The starting design is a nanobody directed at the iron-only hydrogenase system regulator from Clostridia. A structure prediction model supplies every structure and binding outcome described here; none is measured.

Target sequence: MARDIRVVGILVEKRAVHGPEVQEVLTRFGSRILMRCGIPDPGRERGIITLAMQAEEKEYRGLEEDLERIDGVTVKGLCLGESLG

Starting nanobody: DVQLVESGGGLVQPGGSLRLSCAASGRSVSRLVLGWFRQAPGKEREFVVAITSRGETKDAVSLEGRFTISRDNAKNTVYLQINSLRPEDTAVYYCASISGEGFYGSVTTESVYYWGQGTLVTVSS

Modelled complex:
């Protein structure tokens, strides 16, 4: 019910291979994403994506499950507090 | 690529029990949300039950708890236990890989990434 402010970190191994599928998932949740930022790790061919989200717990869990089914993707999230508004 | 193969369907008597199996193969199958739909003659496919990679379950409210899902990650297999079988449970049962968005929201056929071929369960005396 309550939307929380969440910070989500996403590590994407083999970014050239898995990045497109990660982006498809993020697009489906775009209305809940306040900001996203990508940081390359080119020495290991991977990427780091950071999100700020405003979402209910179940919406975050849905995002988490859809991302974690992708090979080489690790997701960690934390709740910072209740809705800003 | 993910393949889902159902087994265990057959003819059973009312009041009996049946266990269906779905073996998953392909990439990252241990991380999938897996579940079951069924389609009775002349009806649309309907959601039955699902289980996340972490063991959280969800079932269709109308099924009154007679359907239990479990998961064996070592074998990449999910099981559907159907108890107290009734004639209205006669259907083709489909294993499905379900989106996380669907599982935590409303599960429909649009929530499904991959379907199995189906296994027929017939309940009659």
């Amino acid at each position: 019910m309550a939307r929380d402010i969440r910070v989500v970190g996403i590590l994407v191994e083999k970014r050239a291979v898995h990045g497109p599928e990660v982006q498809e998932v993020l697009t489906r949740f775009g209305s809940r994403i306040l900001m996203r930022c990508g940081i390359p790790d080119p020495g290991r061919e991977r990427g780091i994506i950071t999100l700020a989200m405003q979402a209910e717990e179940k919406e975050y869990r849905g995002l988490e499950e859809d991302l974690e089914r992708i090979d080489g993707v690790t997701v960690k999230g934390l709740c910072l507090g209740e809705s800003l508004g | 690529d993910v393949q889902l193969v159902e087994s265990g369907g057959g003819l059973v008597q009312p009041g009996g029990s049946l266990r269906l199996s779905c073996a998953a193969s392909g990439r990252s199958v241990s991380r999938l949300v897996l579940g079951w739909f069924r389609q009775a003659p002349g009806k649309e496919r309907e959601f039955v039950v699902a289980i996340t990679s972490r063991g959280e379950t969800k079932d269709a409210v109308s099924l009154e708890g007679r359907f239990t899902i479990s998961r064996d990650n070592a074998k990449n297999t999910v099981y559907l236990q159907i108890n107290s079988l009734r004639p209205e449970d006669t259907a083709v049962y489909y294993c499905a890989s379900i989106s996380g968005e669907g599982f935590y929201g409303s599960v429909t056929t649009e929530s499904v990434y991959y379907w199995g071929q189906g296994t027929l369960v017939t309940v009659s005396s």

Numbering runs sequentially along each chain, without an antibody scheme. The nanobody sits on a helical surface rich in charged residues. In CDR1, S28 hydrogen-bonds to target D71, and R31 to the backbone of target E68 and V73. V33 and CDR2's T52 rest against target E65, while R54 forms salt bridges with target E64, E65 and E68. From CDR3, G100, E101, Y104 and Y113 meet a patch including target R28, F29, R61, D66 and R69.

Mutations are always in the binder. Each variant is built on and compared with the incumbent, the best design so far.

What happens with T to V at position 52 and Y to L at position 113?

Prediction: The pair is severely damaging, leaving no reliable pose. T52 lies against target E65, while Y113 hydrogen-bonds to target R28 and D66 and leans on R69. Both replacements remove a hydroxyl beside charged residues, though their effects cannot be separated.

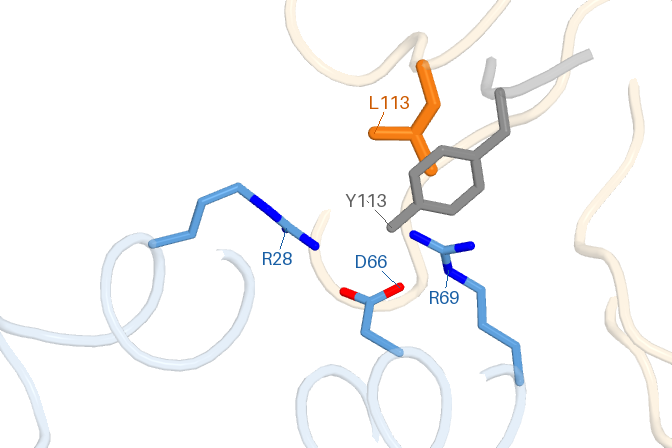
Y to L at position 113 near target R28, D66 and R69, with the old side chain gray, the new one orange and target residues blue. In every panel, a dashed line is a polar contact in that particular model; the text counts only contacts that most of the models share.

How does the design fare with S to Q at position 99 and Y to K at position 104?

Prediction: Heavy damage is expected, and the model cannot place the binder confidently. S99 only grazes target D66, but Y104 lies across target K58, R61 and G62. Lysine may be repelled there, although the larger glutamine could also contribute.

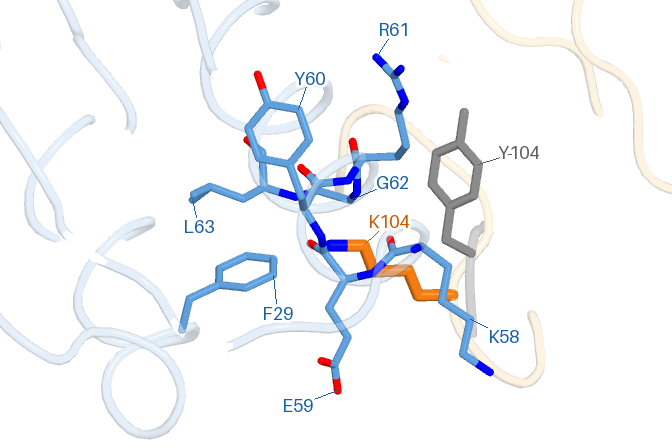
Y to K at position 104, overlaid on the earlier pose, near target K58, R61 and G62.

What about R to G at position 31 with Y to K at position 113?

Prediction: This variant is strongly damaging and has no dependable pose. Glycine cannot reproduce R31's hydrogen bonds to the backbone of target E68 and V73, and lysine puts a positive charge between target R28 and R69. Either could matter.

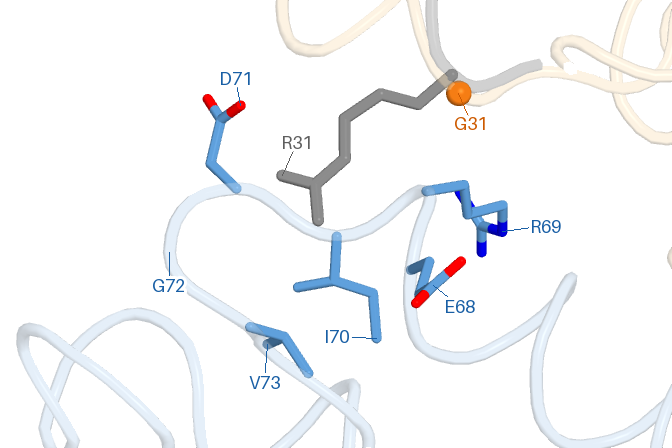
R to G at position 31, overlaid on the earlier pose, near target E68 and V73.

What does Y to R at position 113 do alone?

Prediction: It is severely damaging, with no convincing docking. Arginine could in principle pair with target D66, but target R28 and R69 flank that site. A neutral ring with a hydroxyl that both donates and accepts hydrogen bonds seems better suited.

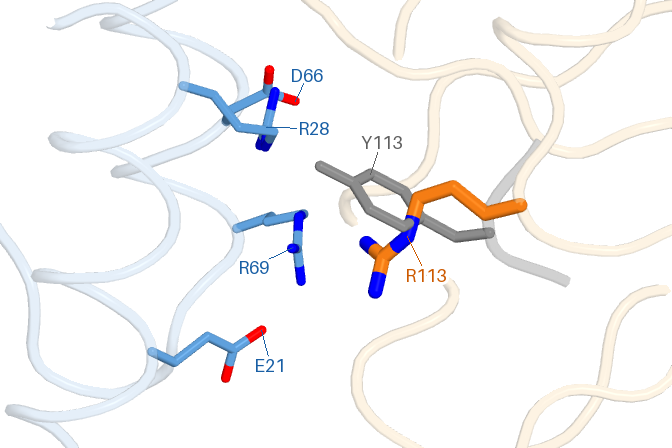
Y to R at position 113 near target R28, D66 and R69.

What follows from G to K at position 100 and Y to W at position 113?

Prediction: Together they are highly damaging, and the pose becomes uncertain. G100 hydrogen-bonds through its backbone to target D66, a close approach that a side chain might obstruct. Tryptophan keeps an aromatic surface for target R69 but is bulkier than tyrosine and lacks its hydroxyl.

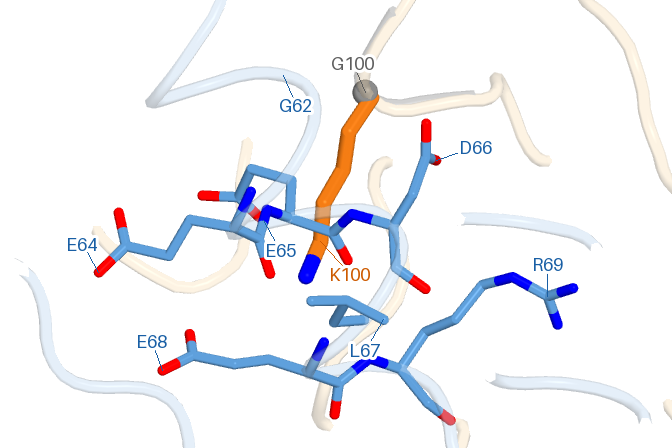
G to K at position 100, overlaid on the earlier pose, near target G62, E65 and D66.

How do S to Y at position 28 and Y to H at position 113 compare with the incumbent?

Prediction: The change is very damaging, and no trustworthy arrangement emerges. Binder S28 hydrogen-bonds to target D71, where tyrosine may be too large. Histidine at 113 may be too short to reach target R28 and D66. Neither mutation is isolated.

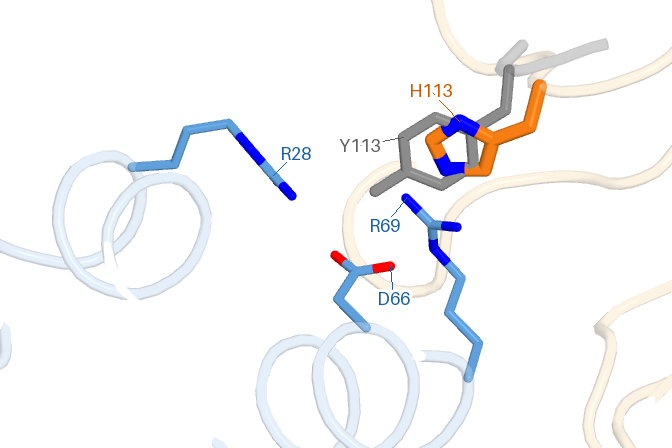
Y to H at position 113 near target R28, D66 and R69.

What is the effect of R to K at position 31 with R to S at position 54?

Prediction: The combination is advantageous and becomes the incumbent. K31 gives up arginine's hydrogen bonds to the target backbone, and S54 only brushes target E65, losing the salt bridges. Binder T52 also stops packing on E65. In exchange, binder S53 gains a backbone hydrogen bond to E65, and binder R27 bonds to the backbone of target R69, despite their like charges. A small resettling may explain the gain, but the contacts do not clearly account for it.

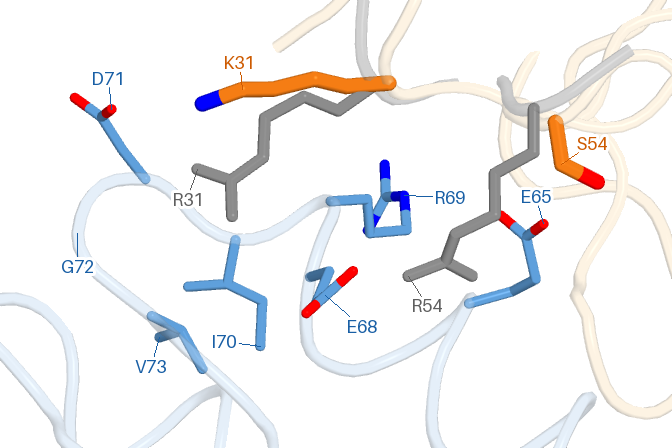
R to K at position 31 and R to S at position 54 near target E65, E68, R69 and V73.

What happens with S to E at position 53 and Y to S at position 113?

Prediction: Serious damage results, with no reliable pose. Binder S53 hydrogen-bonds to target E65, which would probably repel a glutamate. Serine at 113 keeps a hydroxyl but lacks the ring that carries it out to target R28 and D66.

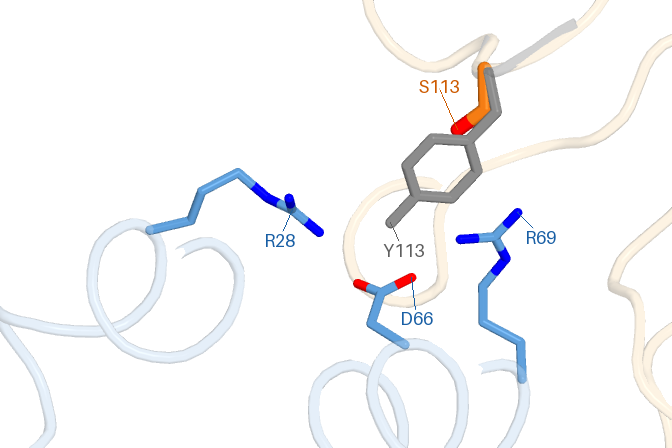
Y to S at position 113, overlaid on the earlier pose, near target R28, D66 and R69.

How does V to I at position 29 fare?

Prediction: This mutation is advantageous and is carried forward. Neither residue makes a lasting contact with the target. Binder R27 loses a salt bridge to target E21, and binder S53 its backbone bond to E65, so the contacts do not explain the improvement. The extra carbon might help support CDR1 from within.

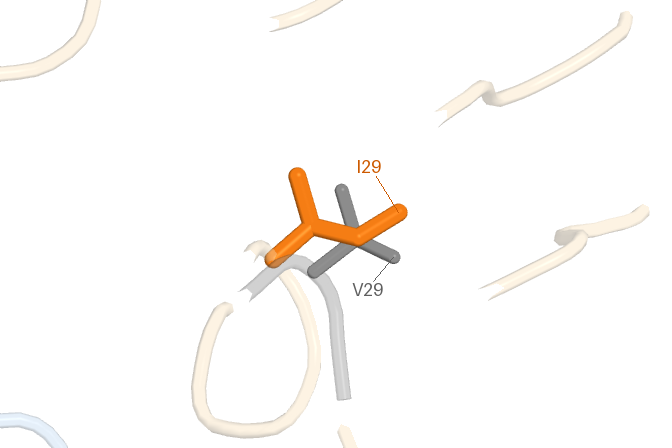
V to I at position 29, with no target residue close enough to be drawn.

What does Y to N at position 113 do?

Prediction: It is greatly damaging. Asparagine merely skims target R69, and the hydrogen bonds to target R28 and D66 disappear. Polarity alone appears insufficient without tyrosine's reach and flat packing surface.

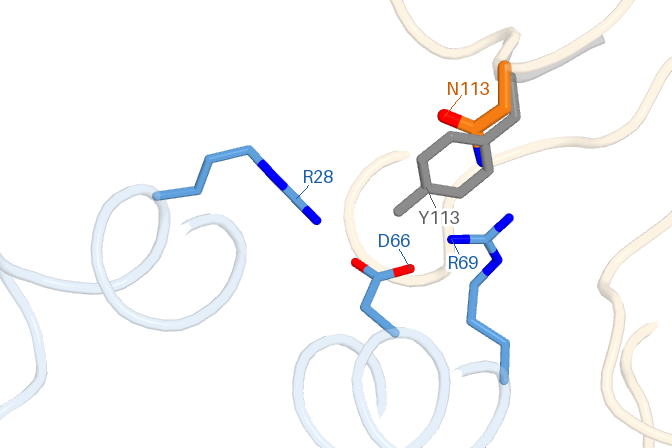
Y to N at position 113 near target R28, D66 and R69.

What about K to H at position 31?

Prediction: The swap is damaging. Both residues lightly touch target E65, E68 and R69, so the contacts reveal little. Lysine's positive charge may suit the nearby glutamates better than a mostly neutral histidine does.

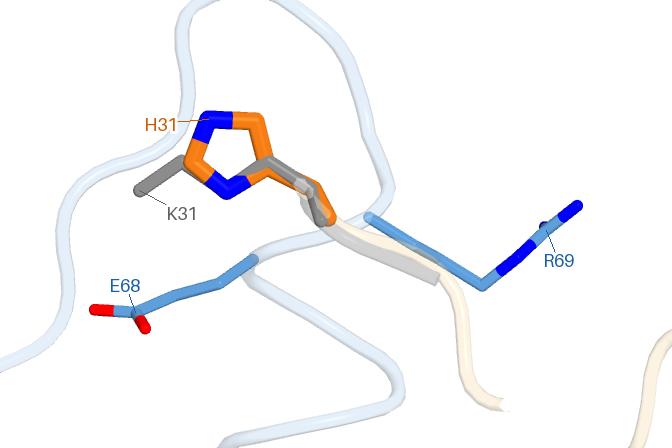
K to H at position 31 near target E68 and R69.

What comes of G to T at position 100 and E to K at position 101?

Prediction: The variant is severely damaging and cannot be docked with confidence. Binder E101 forms a salt bridge with target R28 and packs on target F29. Reversing its charge could relieve repulsion from target D66 but would oppose R28. Threonine may also disturb the backbone bonds that positions 100 and 101 make to D66.

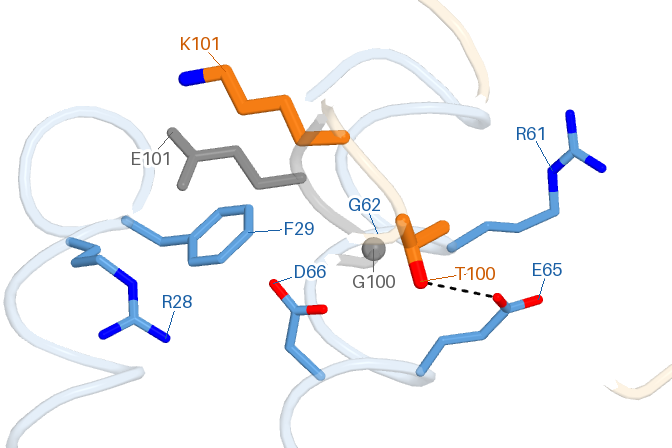
E to K at position 101 and G to T at position 100 near target R28, F29 and D66.

How do S to Y at position 53 and Y to K at position 113 fare?

Prediction: They are strongly damaging, leaving the pose unresolved. A bulky ring replaces the serine bonded to target E65, and lysine replaces the tyrosine bonded to target R28 and D66. Since other changes at 113 do comparable harm alone, this says little about position 53.

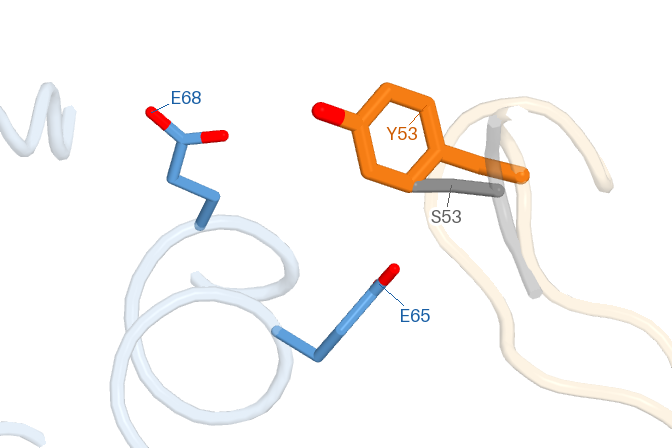
S to Y at position 53, overlaid on the earlier pose, near target E65 and E68.

What happens with E to L at position 101 and Y to L at position 104?

Prediction: Extensive damage is expected, with no credible pose. Leucine at 101 might still pack on target F29 but cannot form a salt bridge with target R28. At 104 it offers less flat surface to target K58, R61 and G62. Either loss could be responsible.

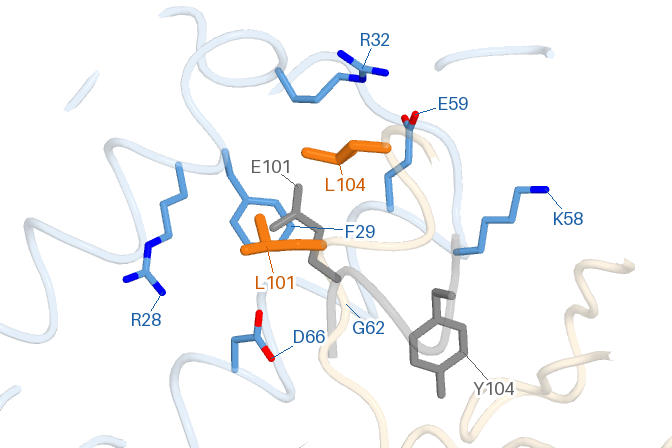
E to L at position 101 and Y to L at position 104 near target R28, F29, K58 and G62.

What is the effect of S to G at position 53?

Prediction: This mutation is damaging. Serine hydrogen-bonds to target E65, whereas glycine scarcely contacts it. The hydroxyl probably helps hold CDR2 against the helix, and glycine may also loosen the loop.

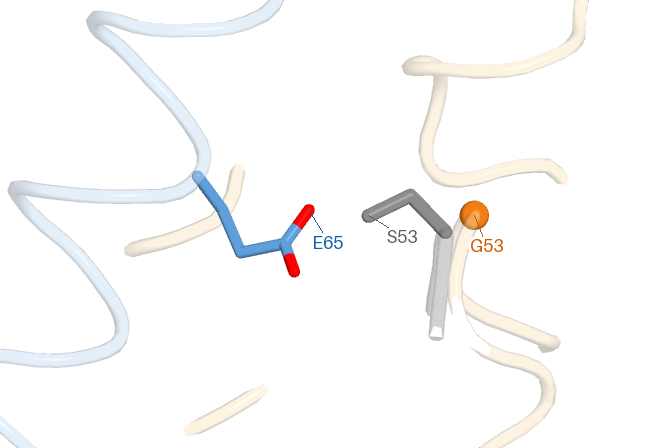
S to G at position 53 near target E65.

What about Y to Q at position 104 with Y to I at position 114?

Prediction: The pair is highly damaging. Q104 still packs on target K58 and R61 and adds hydrogen bonds to R61 and E65, but leaves G62. I114 loses tyrosine's faint contact with target R69. Elsewhere, binder L32 gains packing on R69, while binder S53 loses its bond to E65. The new polar contacts may be a poor trade for a ring lying over the target's glycine, though position 114 could share the blame.

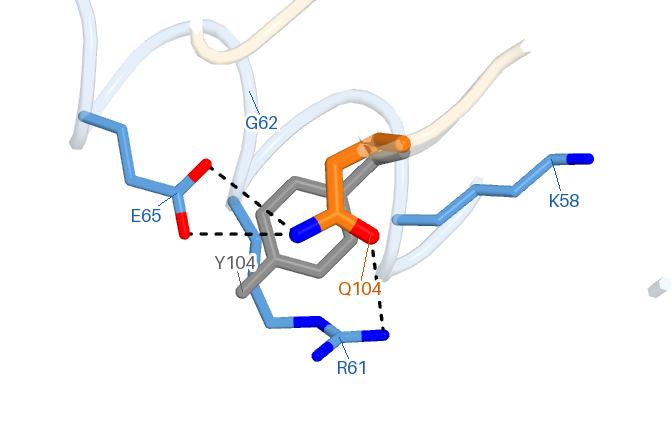
Y to Q at position 104 near target K58, R61, G62 and E65.

What follows from S to R at position 54 and Y to S at position 114?

Prediction: The result is advantageous, and this variant takes over as the incumbent. Where serine only grazes target E65, R54 restores salt bridges to target E64, E65 and E68. S114 makes no persistent target contact. Binder L32 now packs on target R69, and binder S53 regains its backbone bond to E65. Arginine's match to the acidic cluster is a plausible cause, but the two mutations are not tested separately.

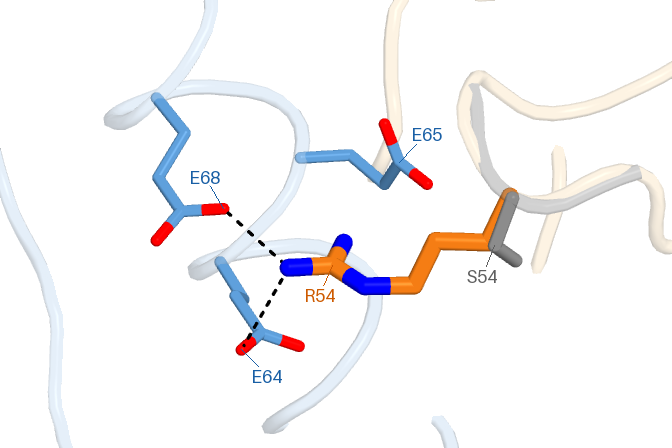
S to R at position 54 near target E64, E65 and E68.

That variant is the best overall. It differs from the start by V to I at position 29, R to K at position 31 and Y to S at position 114. It is predicted to be far better than the starting design, with moderate confidence in its interface.

Final nanobody: DVQLVESGGGLVQPGGSLRLSCAASGRSISKLVLGWFRQAPGKEREFVVAITSRGETKDAVSLEGRFTISRDNAKNTVYLQINSLRPEDTAVYYCASISGEGFYGSVTTESVYSWGQGTLVTVSS

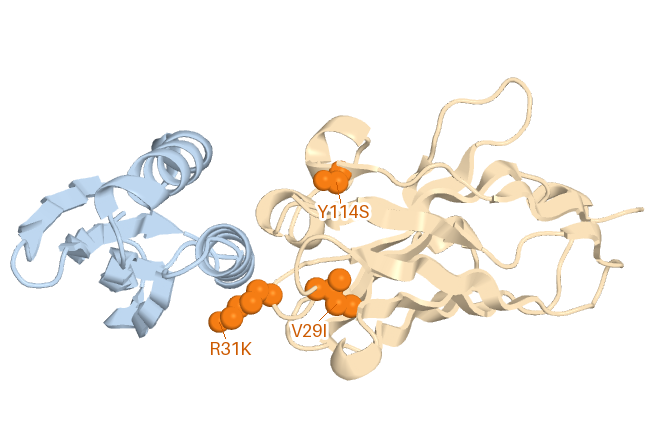
The whole final complex, with the target pale blue, the binder pale orange and side chains that differ from the start as orange spheres.

The predictions favor tyrosine at binder position 113, reaching target R28 and D66 and packing on R69. Every variant replacing it fares far worse, including both single mutations. They also favor keeping the binder's glycine at 100 against target D66, glutamate at 101 beside target R28 and F29, and tyrosine at 104 over target K58, R61 and G62, although these positions change only in pairs.

Facing the target's acidic E64, E65 and E68, the favored binder residues are a small hydrogen-bonding serine at 53 and positive side chains: lysine over histidine at 31, and probably arginine at 54, though one improved variant does without it. Isoleucine is preferred to valine at 29, away from the interface. The modelled results argue against removing the hydroxyl at 53, placing positive charge beside the target's arginines, or exchanging the tyrosines at 104 and 113 for smaller or more flexible side chains.